# Replacing residues in a minibinder against a phage tail protein

The surface covered by the binder was mostly helical, formed by two stretches near opposite ends of the target's sequence. The target was a phage tail protein from Phascolarctobacterium, possibly a single domain of it, and the binder was a helical miniprotein of 67 residues. Nothing was measured experimentally: all structures and binding effects here are computational predictions.

Target sequence: MIKISAENIKNAQKMLEIAPKEVTNAALAAINRTADTVNAQASTSIRERYTVQAKAVKKNVKKYRAKKSNLTAKIIGTGDRLLITHFEVKRNKKGPVKVRVLKNGSLKSVPGMFFGTTKRGFTGALKRIGKTRYPLDVPHGPSIPSMFGNGDIMRKLTAVADETLNKRFEHEISYRFNKIWREE

Starting binder: MKSFDEYASAISEAIKILKRKDVSKEEKEKTIEELEKILEEVKKTFPLLAIIVKVLIEQYRKKIAAQ

Structure prediction before any mutation:
């Protein structure tokens, strides 16, 4: 989870007695614009490291926008472990299915994995648990929350958030104050 | 290092001086110099407050130059 917040600005606007609505609105705009940037960067950073489909990332990275009553936005990874078919899977007519979960990894043969349909109607990648034809398992890769919580990804997203928030806030303050502090 | 509240109070007092019509241009310029000192002190610890102070200094310099 990435939090983007400006709680100290509430105190500043109250104590400075300068255009408190404009300061609040500038913070709100900057925080929510920063949240948009971090959300896009989260998708990019995850897909640079994992072979996961973009659709799975988009579905499972949630953005919660700030409002005037709570100047905090959040970017949160959600969902359970993803079916292995959401990652790079190479199917062969003959020979084992190969899987690559990490972008810097290699395709690896997965003994017992094949594509098929279960009696209950699931169609996709299946894997034999033991030495016999049955029972079957449905193989999974990591979840979006697990990928999102990667330390290198989190450090990068935090740095992007801090830098973007400062840039956007200065822009918003300058814009809003120029409109108000004009002489007649 | 002063607290956030101490800086905010000092900034608020400086702004009150800058808004007054009965204060000389020279005294307003000295008040802006005080705000520049505060800006350098808060840059690392309170970056969003520093941004507000930076924009205020820029705005009031323009106003004073037009007097």

The binder's first helix lay along target residues Asn8 to Ile18, while its third ran mainly along Leu165 to Asn178. Each step changed the current lead, meaning the best design up to that point.

## Step 1: Ser12 to Asp

The Ser12 to Asp variant was predicted to gain affinity and became the current lead. In the first helix, serine had hydrogen-bonded to the backbone of target Met15. Aspartate still touched target Leu16 but bonded to the backbone of Glu17, despite that residue's like charge. Binder Leu18 and Lys19 also reached target Trp181 and Ile180, respectively, so the benefit may have come from a broader adjustment.

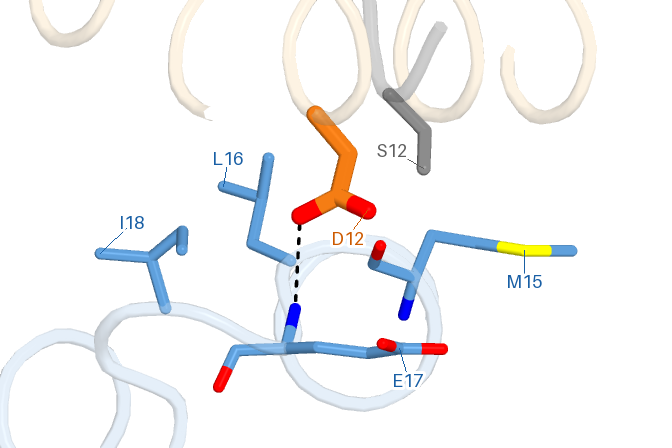
Ser12 to Asp near target Met15, Leu16, Glu17 and Ile18, with the old side chain gray, the new one orange and target residues blue. In every panel, a dashed line is a polar contact in that particular model; the text goes by what most predictions agree on, which may be fewer bonds.

## Step 2: Leu48 to Ile

With Leu48 replaced by Ile, the modelled interface bound worse. From the third helix, leucine had touched target Ala6, Ile9, Leu165 and Phe169, spanning both stretches. Isoleucine kept only Ile9 and Phe169. It is equally hydrophobic but branches closer to the backbone, which probably suited this pocket less well.

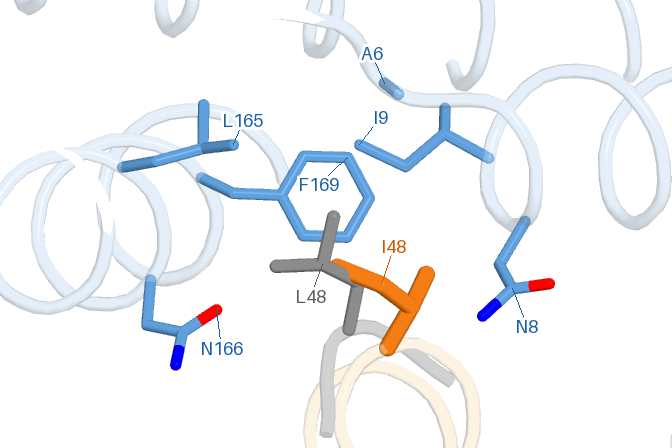
Leu48 to Ile beside target Ala6, Ile9, Leu165 and Phe169.

## Step 3: Leu49 to Arg

The Leu49 to Arg variant engaged the target less strongly than the current lead in the prediction. Leucine had only grazed target Ile9, whereas arginine lay against Asn8 and Ala12 and hydrogen-bonded to the Asn8 backbone. Meanwhile, binder Phe4 lost target Asn8, and binder Asp12 lost Leu16 and Glu17. The new contacts seemed to come at the first helix's expense.

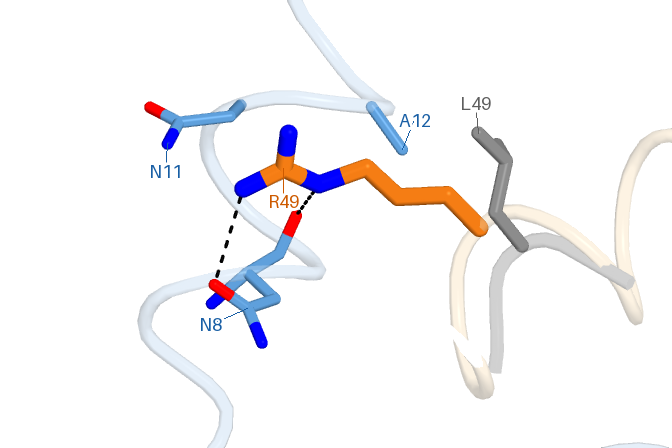
Leu49 to Arg beside target Asn8, Asn11 and Ala12.

## Step 4: Asp12 to Tyr, Ile15 to Met, Ile51 to Tyr and Lys63 to Ile

With these replacements, predicted binding was greatly reduced, and no reliable complex emerged. Binder Ile15 had rested on target Ile18, Lys63 on Trp181, and Ile51 on Asn166, Phe169 and Glu170. Bulky tyrosines might have crowded the interface, but no single replacement could be blamed.

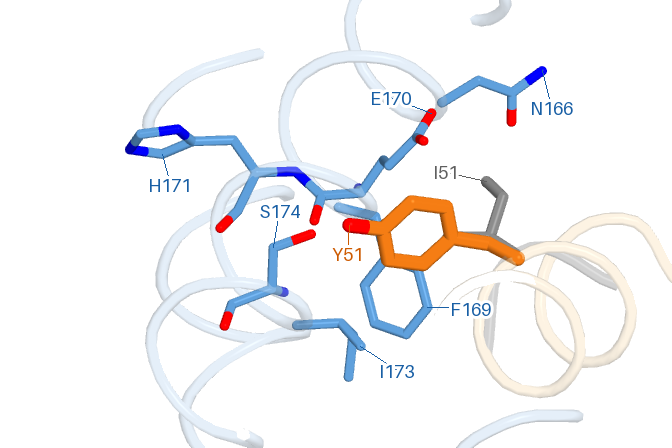
Ile51 to Tyr near target Asn166, Phe169 and Glu170, with the variant laid onto the current lead's pose.

## Step 5: Asp5 to Gly, Leu48 to Tyr, Lys54 to Tyr and Gln59 to Arg

This variant was expected to lose much of its affinity, and its placement was uncertain. It gave up the side chain with which binder Asp5 had touched target Met15, along with binder Lys54's salt bridge to Glu170. It also put larger residues at binder positions 48 and 59, which had faced target Phe169 and Trp181. Any of these could have contributed.

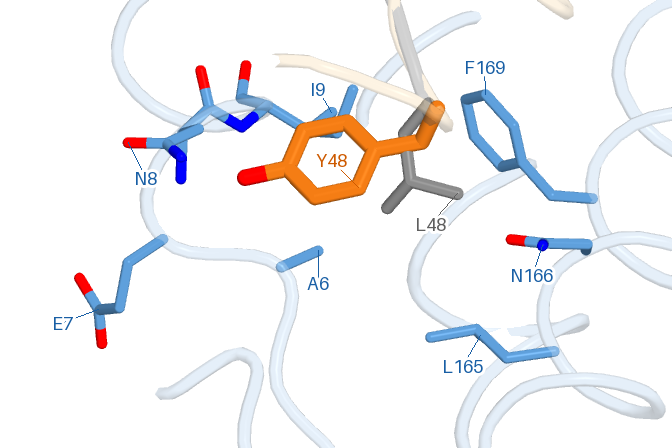
Leu48 to Tyr near target Ala6, Ile9, Leu165 and Phe169, with the variant laid onto the current lead's pose.

## Step 6: Ala8 to Val, Leu48 to Val, Val55 to Gly and Leu56 to His

For this variant, the computed interface bound far worse. The binder took a different pose, with Val48 out of the original pocket and against target Met15, Glu170 and Ile173. Binder Val8 met target Lys14, Gly55 made only glancing contacts, and His56 bonded to the Ile18 backbone where leucine had covered Phe177 and Trp181. Removing so much hydrophobic bulk from the third helix plausibly unseated it.

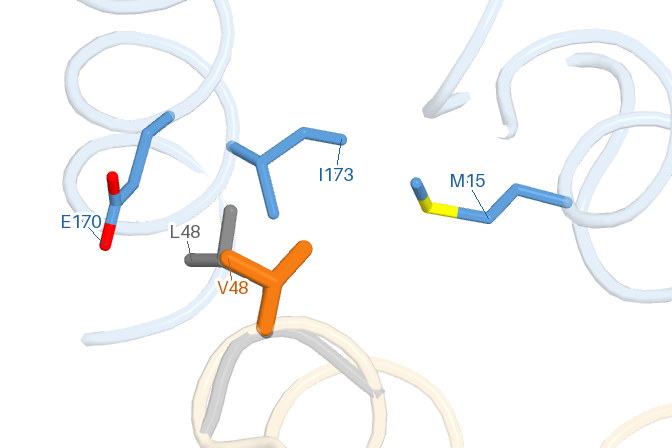
Leu48 to Val near target Met15, Glu170 and Ile173, with the old binder laid onto the new pose.

## Step 7: Gln59 to Lys

The Gln59 to Lys variant was modelled as engaging the target less strongly than the current lead. In the third helix, glutamine had lain against target Phe177, Asn178 and Trp181, hydrogen-bonding to the latter two and the Ser174 backbone. Lysine retained only the packing against Trp181, suggesting that a flexible, charged side chain filled this partly aromatic site poorly.

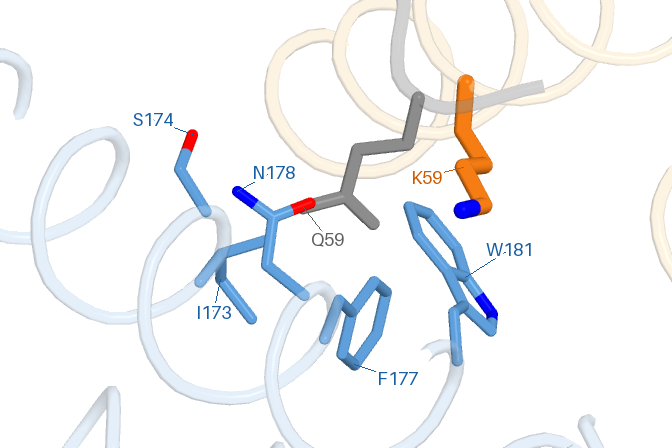
Gln59 to Lys beside target Ser174, Phe177, Asn178 and Trp181.

## Step 8: Asp12 to Pro, Leu18 to Asn, Leu48 to Ala and Val55 to Phe

With these changes applied, predicted binding fell sharply and no dependable pose was found. Proline can disrupt a helix, alanine was small for Leu48's pocket, and phenylalanine was large for Val55's place against target Ile173 and Ser174. Asparagine also made the contact point for target Trp181 polar. These possible causes could not be separated.

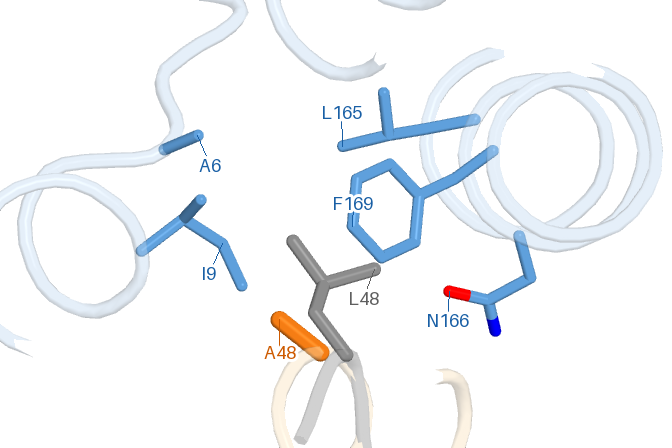
Leu48 to Ala near target Ala6, Ile9, Leu165 and Phe169, with the variant laid onto the current lead's pose.

## Step 9: Gln59 to Leu

The Gln59 to Leu variant was predicted to keep about the same affinity, and the current lead stayed in place. Leucine gave up glutamine's hydrogen bonds but preserved the packing against target Phe177, Asn178 and Trp181. Set beside the lysine result, this suggested that covering the patch mattered more than bonding to it.

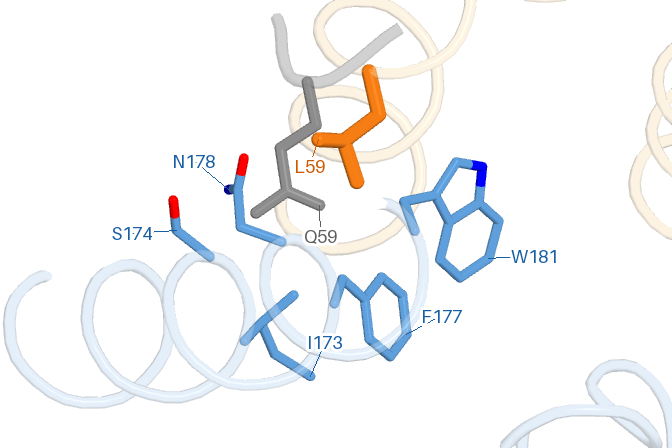
Gln59 to Leu beside target Ser174, Phe177, Asn178 and Trp181.

## Step 10: Lys19 to Met

For Lys19 to Met, the modelled interface bound about the same, so the replacement was not kept. Late in the first helix, lysine had touched target Trp181, hydrogen-bonded to the Ile180 backbone and formed a salt bridge with Glu184. Methionine instead nestled against target Ile18, Ile180 and Trp181, apparently an even trade of polar for hydrophobic contact.

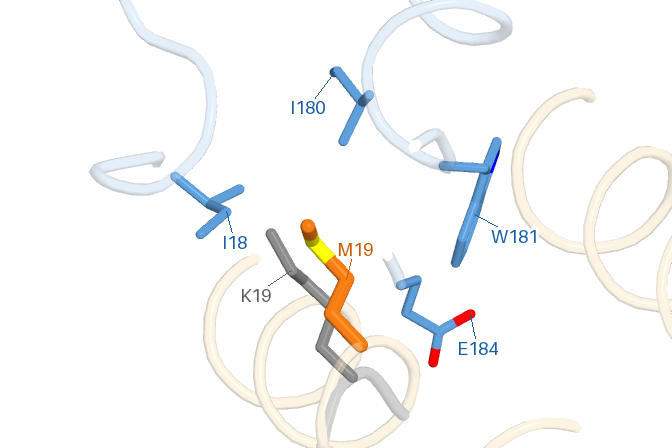
Lys19 to Met among target Ile18, Ile180, Trp181 and Glu184.

## Step 11: Lys21 to Arg

The Lys21 to Arg variant engaged the target about as strongly as the current lead in the computation, and was set aside. This loop position had made no stable contact, and arginine merely brushed target Glu183 and Glu184. Keeping the same charge at the rim would be expected to change little.

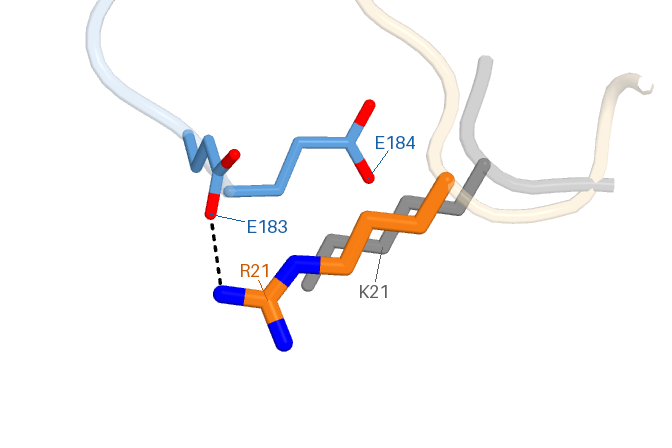
Lys21 to Arg near target Glu183 and Glu184.

## Step 12: Leu49 to Val

With Leu49 changed to Val, binding was predicted to be reduced. Valine exchanged a faint contact with target Ile9 for packing against Asn11 and Met15, while binder Phe4 lost target Asn8 and binder Ile11 and Asp12 lost Leu16. Since both a longer and a shorter residue disturbed the first helix's contacts, Leu49 may have helped to position it.

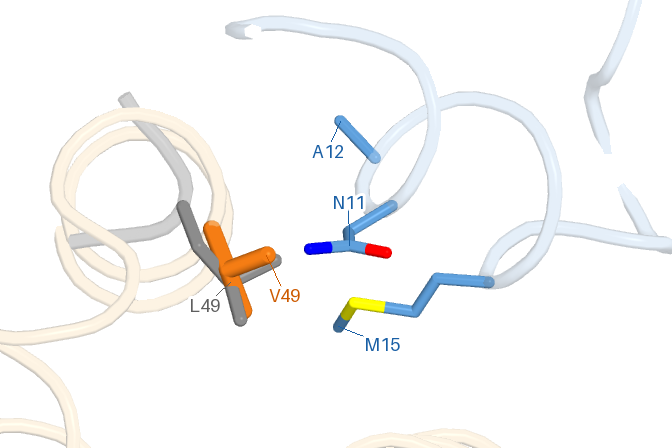
Leu49 to Val beside target Asn11, Ala12 and Met15.

## Step 13: Phe4 to Leu, Lys16 to Phe, Ile52 to Ser and Leu56 to Tyr

This variant was expected to lose a great deal of affinity and could not be placed with confidence. Binder Ile52 had sat among target Leu16, Val23, Phe169, Ile173 and Phe177, an unpromising setting for a small, polar serine. However, binder Lys16's salt bridge to target Glu17 was also removed, and the residues facing target Asn8 and Phe177 were altered, so the cause remained open.

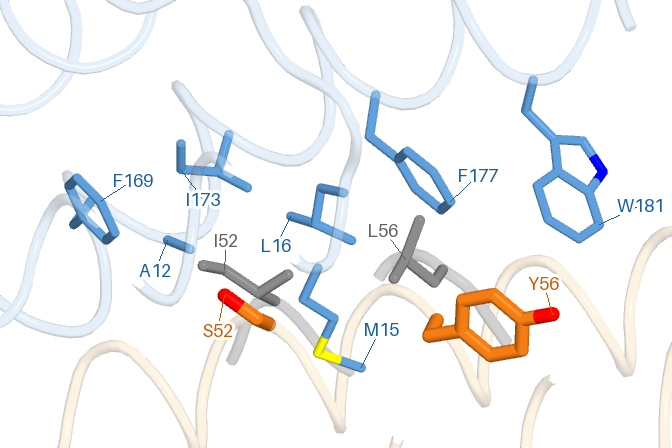
Ile52 to Ser and Leu56 to Tyr near target Leu16, Phe169, Ile173, Phe177 and Trp181.

## Step 14: Val55 to Ile

For Val55 to Ile, the computed interface bound worse. The larger side chain kept target Ile173 and Ser174 and added Phe177, while binder Leu18 and Lys19 lost hold of Trp181. Similar losses had been tolerated with Gln59 to Leu, so the contacts did not clearly explain this result.

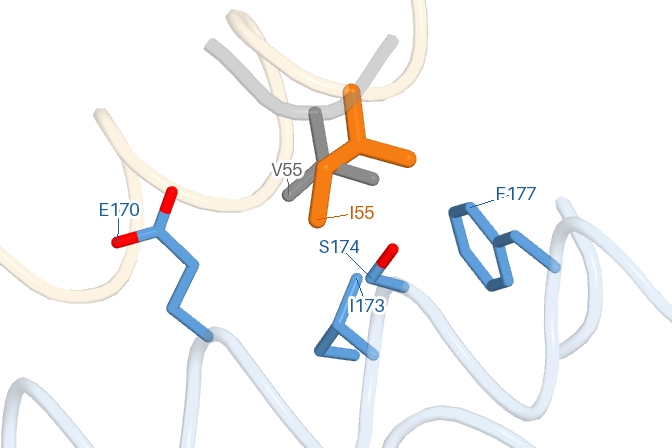
Val55 to Ile beside target Ile173, Ser174 and Phe177.

## Step 15: Ala8 to Val, Thr31 to Ala, Val42 to Ile and Gln59 to Leu

This variant was predicted to engage the target more strongly and became the current lead, carrying all four replacements forward. Binder Ala8 had touched only target Met15, whereas valine also reached Ala12 and Leu16. Binder Leu59 covered target Phe177, Asn178 and Trp181, while positions 31 and 42, in the second helix, stayed off the interface. Binder Asp12 lost its contacts with target Leu16 and Glu17.

Because Gln59 to Leu had been neutral alone, the broader packing of Val8 was a plausible contributor, although no variant isolated it.

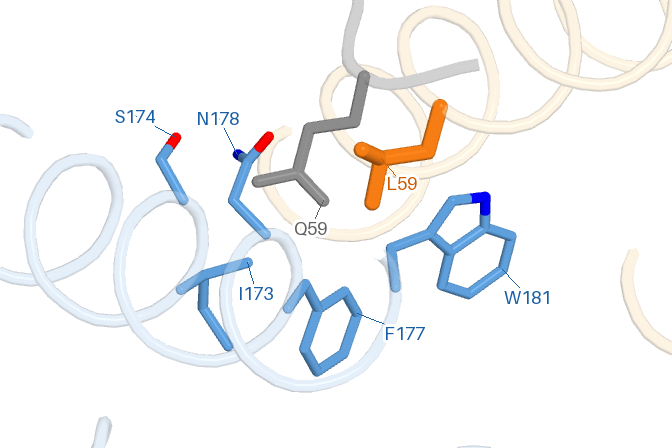
Gln59 to Leu beside target Phe177, Asn178 and Trp181.

## Step 16: Leu48 to Ile

With Leu48 to Ile applied to the new lead, predicted binding was greatly reduced. Isoleucine again failed to reach target Ala6 and Leu165, and binder Ile52 lost target Ile9. The same shortfall in two backgrounds strengthened the inference that this pocket favored leucine's shape.

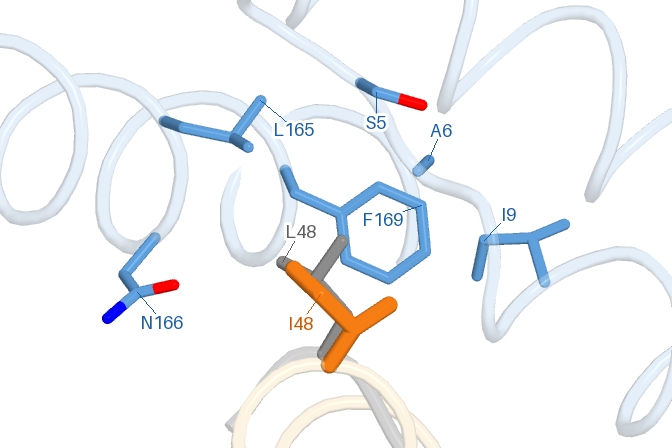
Leu48 to Ile beside target Ala6, Ile9, Leu165 and Phe169.

## Step 17: Val8 to Pro

The Val8 to Pro variant was expected to lose affinity. Proline kept target Ala12 and Met15 but lost Leu16, and binder Phe4 slipped off target Ala12. Lacking a backbone amide hydrogen, proline may also have distorted the first helix.

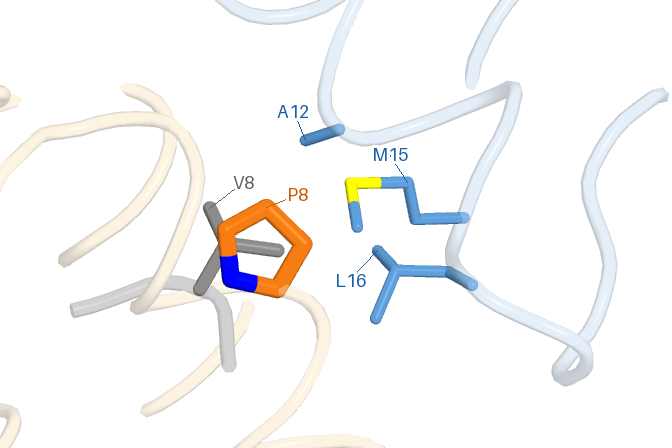
Val8 to Pro beside target Ala12, Met15 and Leu16.

## Step 18: Tyr60 to Lys

For Tyr60 to Lys, the modelled interface bound worse. Like tyrosine, lysine lay against target Trp181 from the third helix, and it added a salt bridge to Glu184. An exposed ion pair perhaps could not repay the loss of an aromatic ring beside the tryptophan.

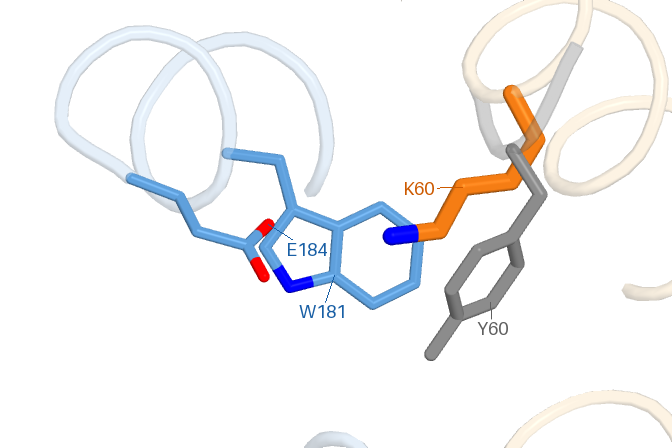
Tyr60 to Lys beside target Trp181 and Glu184.

## The best design and what the target favored

The best design came from step 15 and carried Ala8 to Val, Ser12 to Asp, Thr31 to Ala, Val42 to Ile and Gln59 to Leu. It was predicted to bind far better than the starting binder, with a confidently modelled interface.

Final binder: MKSFDEYVSAIDEAIKILKRKDVSKEEKEKAIEELEKILEEIKKTFPLLAIIVKVLIELYRKKIAAQ

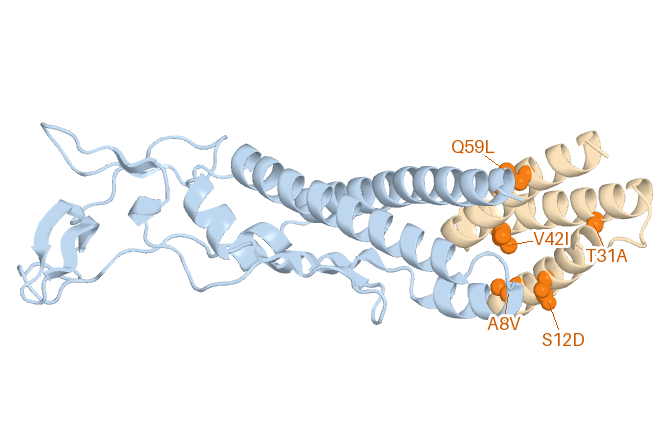
The whole final complex, with the target pale blue, the binder pale orange and side chains that differ from the start as orange spheres.

The predictions favored a well-fitted hydrophobic face on the binder's third helix. Leucine at position 48 filled the pocket of target Ala6, Ile9, Leu165 and Phe169. Binder Ile51 and Ile52 covered target Phe169, Val55 and Leu56 met Phe177, and Lys54 paired with Glu170. Beside target Trp181, binder position 59 accepted leucine or glutamine, and position 60 preferred tyrosine to lysine.

On the first helix, Phe4, Val8, Ile11 and Ile15 supplied nonpolar contacts along target Asn8 to Ile18. Aspartate was favored over serine at binder position 12, although its contacts did not persist, while positions 19 and 21 tolerated the replacements tried.

The predictions argued against isoleucine at binder positions 48 and 55, arginine or valine at 49, lysine at 59 or 60, and proline at 8. They also disfavored changing several interface residues drastically at once. An added hydrogen bond or salt bridge was no guarantee of better predicted binding, especially when existing packing was disturbed.